# Substitutions in a minibinder against a PadR-family protein

The target is the transcription regulator PadR N-terminal domain-containing protein from Thermococcus.

Target sequence: MERPNFRGYMKILILDLLKEPKHGYGIMTELEERYGIKLSAGTVYPILASLRKDGLIEVAETGDREKKNYVVTEKGLRYLEEHEEELEEVKKRMHAYRTFLELGGDELKEAFRELFRSIEDLTDEQREELRGTFREFARRIRRILLEGE

Starting binder sequence: MTEIERILEFARALFPPEPYQILADDFAFMAREAEAAAGGSLTPEELEEEKADLAYEFFFFSLFFYGLDAGRRERRGGRRRR

Predicted structure:
Amino acid sequence: MERPNFRGYMKILILDLLKEPKHGYGIMTELEERYGIKLSAGTVYPILASLRKDGLIEVAETGDREKKNYVVTEKGLRYLEEHEEELEEVKKRMHAYRTFLELGGDELKEAFRELFRSIEDLTDEQREELRGTFREFARRIRRILLEGE
Amino acid sequence: MTEIERILEFARALFPPEPYQILADDFAFMAREAEAAAGGSLTPEELEEEKADLAYEFFFFSLFFYGLDAGRRERRGGRRRR
Repeated sequence: MERPNFRGYMKILILDLLKEPKHGYGIMTELEERYGIKLSAGTVYPILASLRKDGLIEVAETGDREKKNYVVTEKGLRYLEEHEEELEEVKKRMHAYRTFLELGGDELKEAFRELFRSIEDLTDEQREELRGTFREFARRIRRILLEGE
Repeated sequence: MTEIERILEFARALFPPEPYQILADDFAFMAREAEAAAGGSLTPEELEEEKADLAYEFFFFSLFFYGLDAGRRERRGGRRRR
């Protein structure tokens, strides 16, 4: 049994996007717009290199000498057909994540990042205020979810 | 033990069940790419910030999907927790 991985999730999503030719920057933009996934160039291009090494994508003829277009190969299309259920499941997971981000989860995520960087340096006043904030936040989420019973 | 290896062991401790092993492997991949970039262009400070960014993204993403999978498992079983 093959073991799926995050790179495999990104591989199959990127492969699906490349049914139409795209530059590496266009891939990053599309992942963010469709799924809220922010991948750096340092991550995207190794994934593209891996897909290309496996024969799943190729460099298409360029209309722009400054940018390489990537596109799925016939082998890549067969891979997508053979893994259609996996692709749909990955898309559902990414859409759910995007919903969370659209609810304001991106701002919440960044606020927690700032808090965690400072957690050991909080003053007593900050600790007390945060304790109240966290308890209220948790209480409100639970209340919202239980109101649908 | 390198910084990447420590991160990998920490991630594996957080997500030992097989369905979440993939997130640990992806974190390992992203951490290795950050180390490679440091060999070419990043200062030590920039490398640490990139690793911190990757670690944060990995754990937040993992927590979200862990919760999502648990909810789906309960619905498939035909029961909901009270």

Nothing here has been measured: the structures and all effects on binding are a model's predictions.

## 1. F61I and F64R

In the binder's third helix, Phe61 rests against target Phe6, Met94 and Tyr97, and Phe64 against target Ala96, Tyr97 and Phe100. What follows from F61I with F64R?

The calculation disfavors the pair, so the starting design remains the baseline. The variant cannot be placed reliably on the target. Removing rings and adding charge probably suits this nonpolar surface poorly, though neither substitution can be blamed alone.

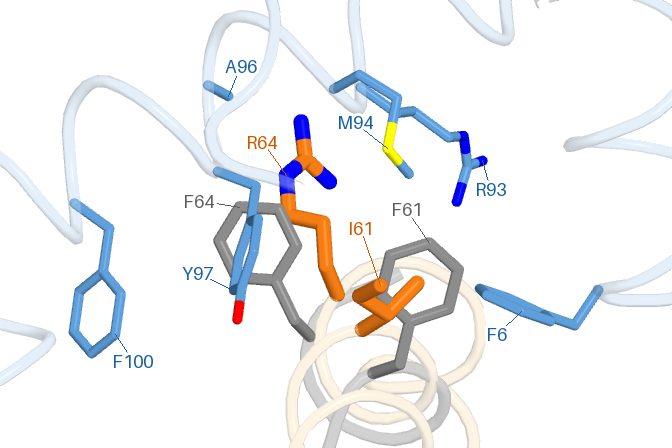
F61I and F64R near target Phe6, Met94, Tyr97 and Phe100, with old side chains gray, new ones orange and target residues blue. Here and below, any dashes link polar atoms that lie close in one sampled model; the discussion ignores those that don't recur across predictions.

## 2. E18L

Binder Glu18, in helix 2, has no lasting contact with the target. Does E18L matter?

The predicted effect is neutral, and the baseline stands. The variant's placement is too uncertain to say what leucine touches.

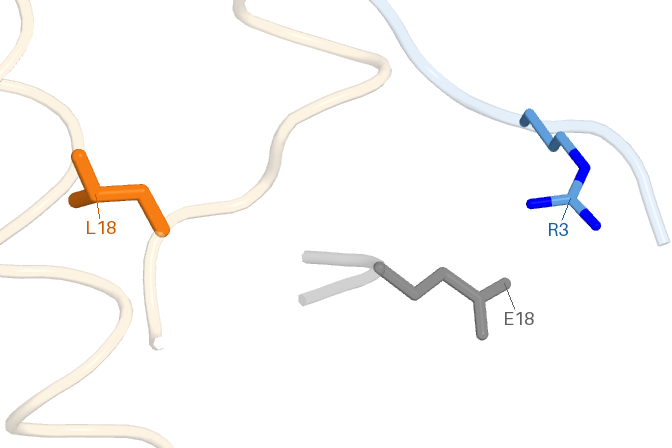
E18L near target Arg3, with the variant overlaid on the baseline's pose.

## 3. F65M

Binder Phe65, in helix 3, lies against target Arg93, Met94 and Tyr97. What does F65M do?

It brings a large predicted gain and becomes the baseline. Methionine keeps target Arg93 and Tyr97, leaves Met94 and reaches Pro4 and Tyr9. Among other shifts, binder Phe10 meets target Phe116. A flexible chain may fit this site more easily than a rigid ring.

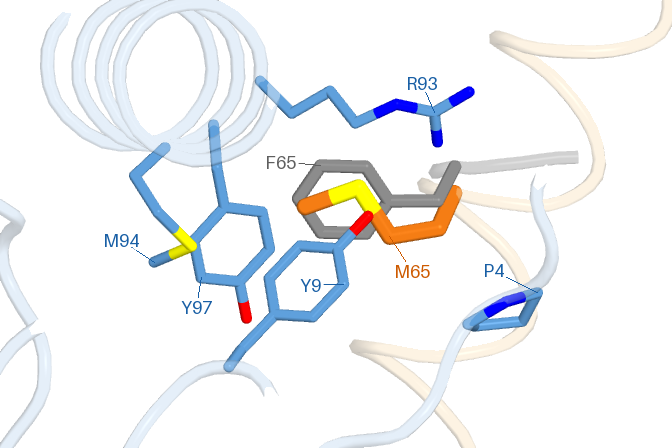
F65M among target Pro4, Tyr9, Arg93, Met94 and Tyr97.

## 4. L68D and R81Y

Binder Leu68, in helix 3, leans on target Arg93, while binder Arg81, in a loop, has no regular partner. How do L68D and R81Y fare together?

They are computed to be strongly unfavorable and are dropped. Neither new residue holds a target contact, and binder Tyr56 loses its hold on target Lys109. Leucine's packing may be worth more than a charge near target Arg93, but this variant does not isolate it.

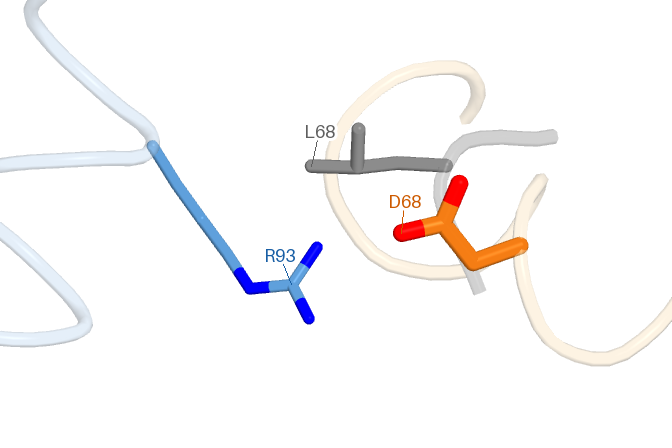
L68D beside target Arg93.

## 5. I22V

Binder Ile22, in helix 2, touches target Arg3 and Asn5. What if I22V shortens it?

The calculation is indifferent, so isoleucine stays. Valine retains only target Arg3, suggesting that the packing against Asn5 adds little.

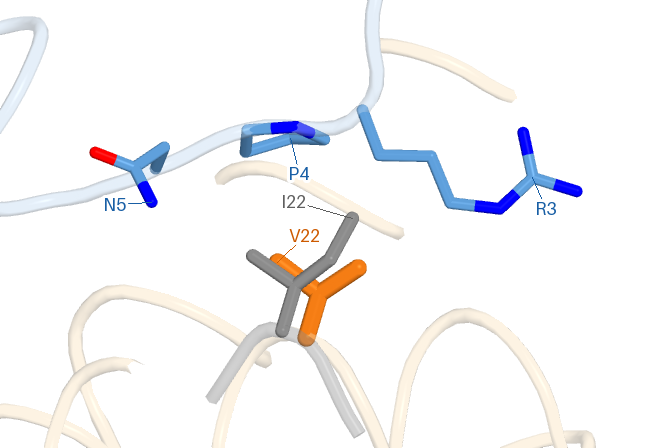
I22V beside target Arg3, Pro4 and Asn5.

## 6. I22M

And what if I22M puts a longer chain beside the same target residues?

The prediction is again about level, and the baseline holds. Methionine touches target Arg3, while binder Asp26 gains a hydrogen bond to target Asn5. This position seems tolerant of different nonpolar shapes.

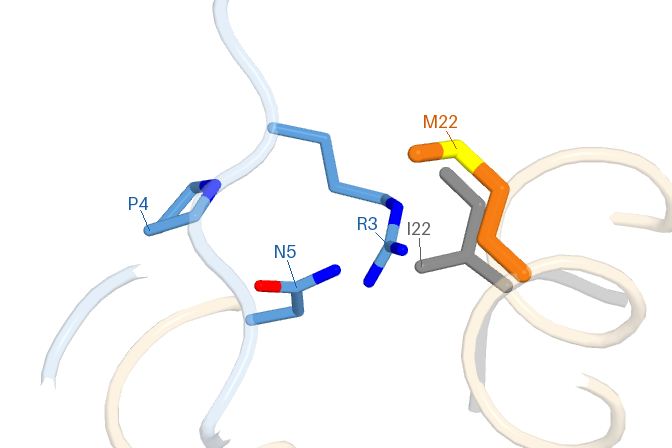
I22M beside target Arg3, Pro4 and Asn5.

## 7. R72E

Binder Arg72, in helix 3, forms a salt bridge with target Glu89 but sits near the target's positive Arg93. What comes of reversing its charge with R72E?

No clear change is predicted, and arginine is kept. Glutamate pairs with target Arg93 and lies near Glu89, so attraction and repulsion probably just trade places.

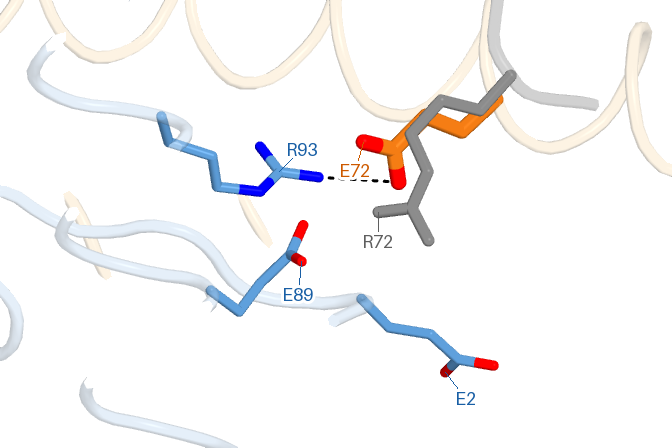
R72E with target Glu2, Glu89 and Arg93.

## 8. E50S

Binder Glu50, in helix 3, only grazes target Ser40. Does E50S shift the balance?

Its computed effect is neutral, and it is not adopted. Serine makes no persistent contact, but there was apparently little to lose in this baseline.

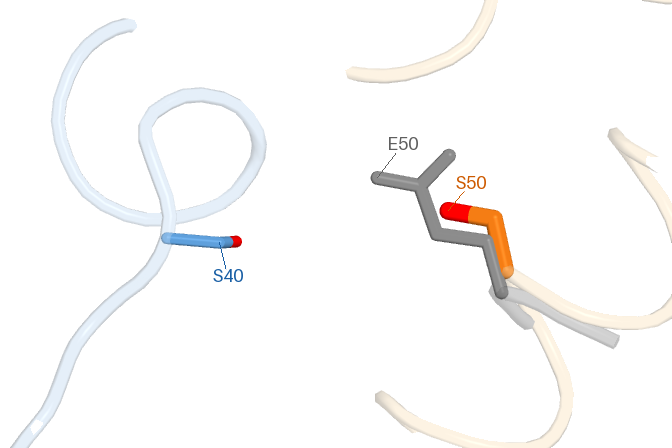
E50S near target Ser40.

## 9. M65Y

Binder Met65 sits among target Pro4, Tyr9, Arg93 and Tyr97. How does M65Y compare?

The predicted effect is negative, so methionine stays. Tyrosine loses target Tyr97 while keeping the others. Both aromatic residues tried here trail methionine, which suggests that a slim, adaptable shape matters more than simply reaching target Pro4 and Tyr9.

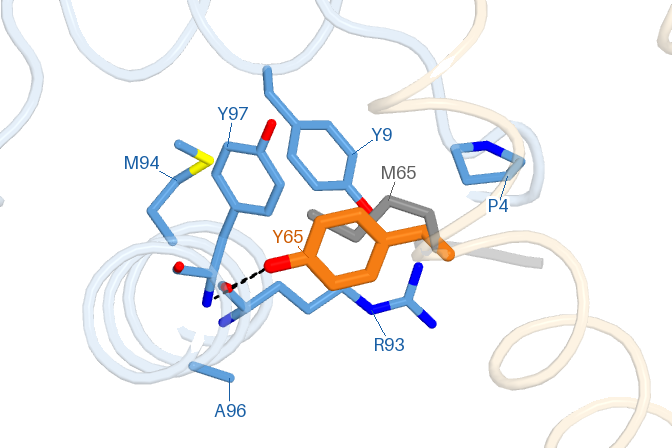
M65Y among target Pro4, Tyr9, Arg93 and Tyr97.

## 10. R81L

Arg81, in the binder's tail, has no settled target partner. What does R81L change?

The calculation shows no preference, and the baseline is unchanged. Leucine finds no partner either, as one would expect outside the interface.

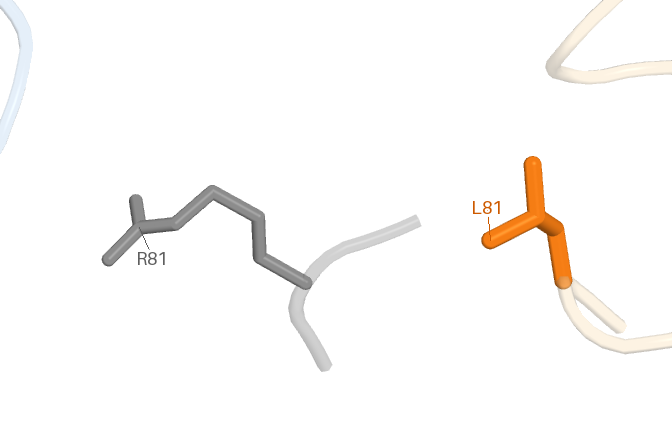
R81L, with the baseline binder overlaid on the variant's pose and no target residue near enough to draw.

## 11. F10I and A34V

Binder Phe10, in helix 1, contacts target Phe116, and binder Ala34, in helix 2, brushes target Gly42. What happens with F10I and A34V?

The pair is favored by the calculation, and both enter the baseline. Isoleucine keeps target Phe116, which binder Phe59 now also reaches, while valine skims target Gly42 and Thr43. Binder Asp26 loses a salt bridge to target Arg7. Closer packing may explain the gain, but the credit cannot be divided.

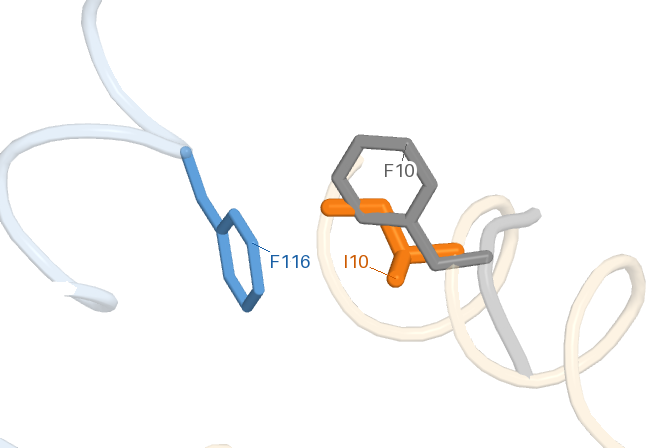
F10I against target Phe116.

## 12. F58M

Binder Phe58, in helix 3, meets target Phe6. What is the effect of giving up the ring through F58M?

The result is a predicted gain, and the substitution is carried forward. Methionine still touches target Phe6. Binder Glu50 now presses against target Ser40, and binder Glu57 against target Lys38, with a hydrogen bond to its backbone. The slimmer chain may let the helix settle against that target loop.

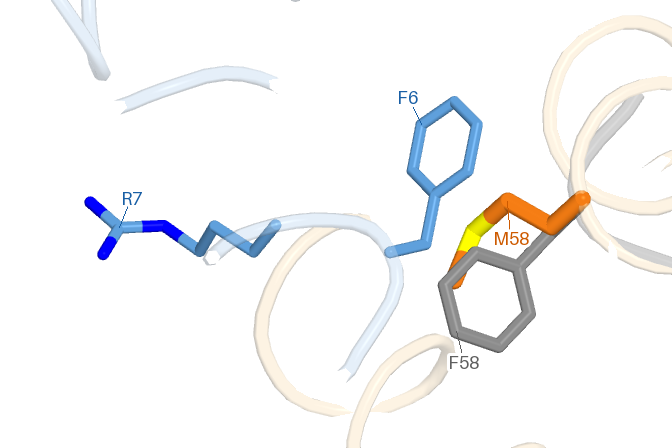
F58M beside target Phe6 and Arg7.

## 13. R6N and M58F

Binder Arg6, in helix 1, forms a salt bridge with target Glu120, while binder Met58 touches target Phe6. Where do R6N and M58F lead?

They lead to a large predicted loss and are discarded. Asparagine exchanges the salt bridge for a hydrogen bond to the backbone of target Phe116. Phenylalanine keeps target Phe6, but binder Met30 loses it, and binder Glu33 no longer pairs with target Arg7. Undoing F58M probably contributes, while the share due to R6N is unknown.

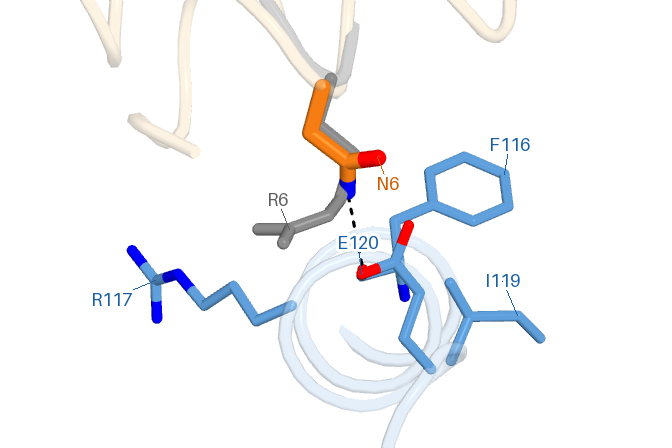
R6N near target Phe116, Arg117, Ile119 and Glu120.

## 14. E3Q and F61M

Binder Glu3, in helix 1, makes salt bridges with target Arg113 and Arg117. Binder Phe61 now nestles among target Phe6, Tyr9, Ile37, Met94 and Tyr97. What about E3Q with F61M?

The variant is computed to be about even with the baseline and is set aside. Glutamine hydrogen-bonds to the same arginines, and methionine keeps the ring's partners while adding target Met10. Each may be an adequate stand-in, or their effects may cancel.

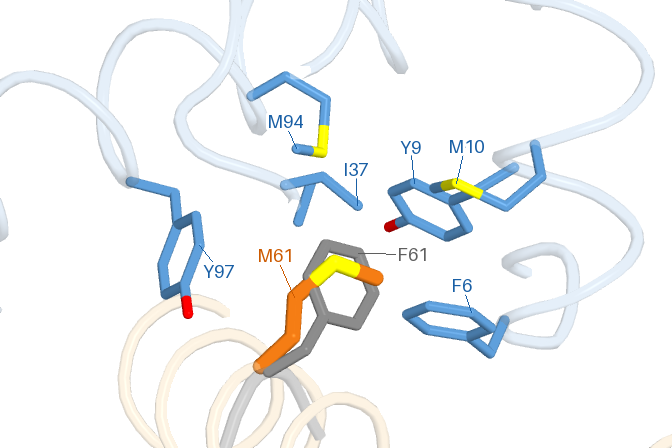
F61M among target Phe6, Tyr9, Met10, Ile37, Met94 and Tyr97.

## 15. F60W

Binder Phe60, in helix 3, contacts target Tyr97, Phe100 and Lys109. How is the larger ring of F60W received?

Neither gain nor loss is predicted, so phenylalanine remains. Tryptophan adds target Leu108 and Phe112 but leaves Tyr97, as do binder Phe61 and Met65. The new packing plausibly just offsets what is given up.

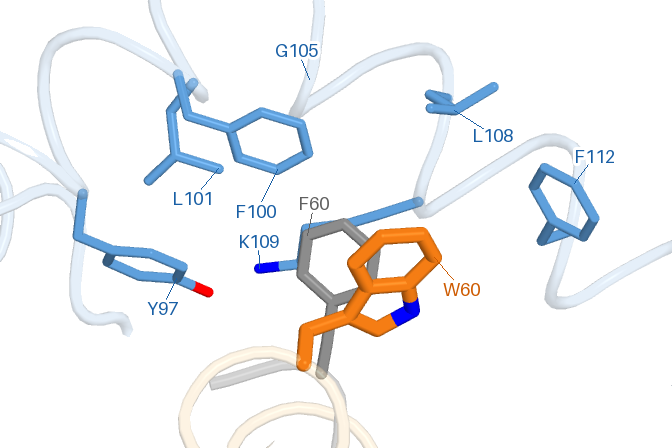
F60W among target Tyr97, Phe100, Leu108, Lys109 and Phe112.

## 16. M30V and E57D

Binder Met30, in helix 2, lies against target Phe6 and Arg7, and binder Glu57 links target Lys38 and Lys109. What if M30V and E57D shorten both?

The calculation disfavors the pair, and the baseline is retained. Valine touches target Thr43 instead, while aspartate keeps the salt bridge to target Lys109 but loses Lys38. Reduced reach is a likely cause, at either position or both.

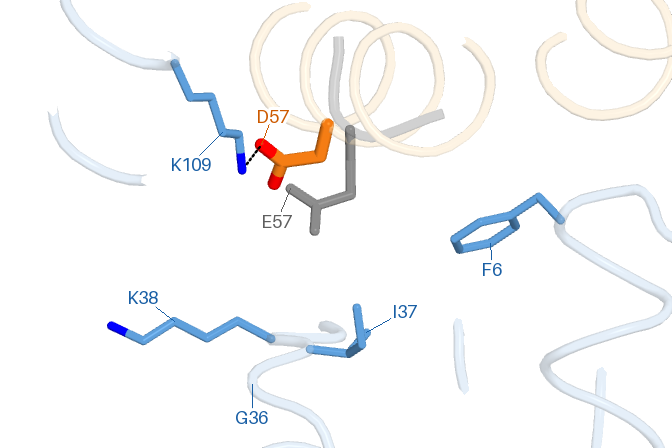
E57D near target Ile37, Lys38 and Lys109.

## The resulting design and what the target asks for

The best design is variant 12, which carries F10I, A34V, F58M and F65M. It shows a large predicted gain over the start, and its interface is modelled with confidence.

Final sequence: MTEIERILEIARALFPPEPYQILADDFAFMAREVEAAAGGSLTPEELEEEKADLAYEMFFFSLFMYGLDAGRRERRGGRRRR

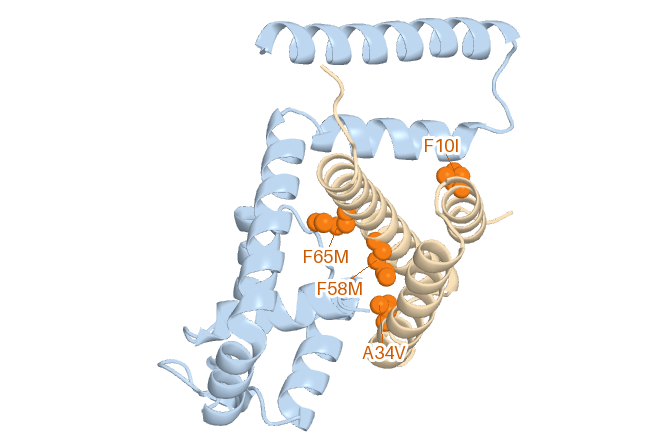
The final complex, with the target pale blue, the binder pale orange and side chains that differ from the start as orange spheres.

The predictions favor a nonpolar face on binder helix 3. Phe60, Phe61 and Phe64 cover the target surface around Tyr97, while binder positions 58 and 65 do better with flexible methionine than with the rings tried. Binder Ile10, Tyr56 and Phe59 gather around target Phe116, and binder Leu68 rests on target Arg93.

Around this core, the favored design matches the target's charges. Binder Glu3 and Asp53 pair with target Arg113, binder Glu57 with target Lys109, and binder Arg6 with target Glu120. The substitutions tried singly at binder positions 18, 22, 50, 60, 72 and 81 make little computed difference.

The predictions argue most directly against phenylalanine at binder position 58 and phenylalanine or tyrosine at 65. With less certainty, because the substitutions came in pairs, they also discourage putting charge at 64 or 68, placing isoleucine at 61, and shortening the side chains at 6, 30 and 57.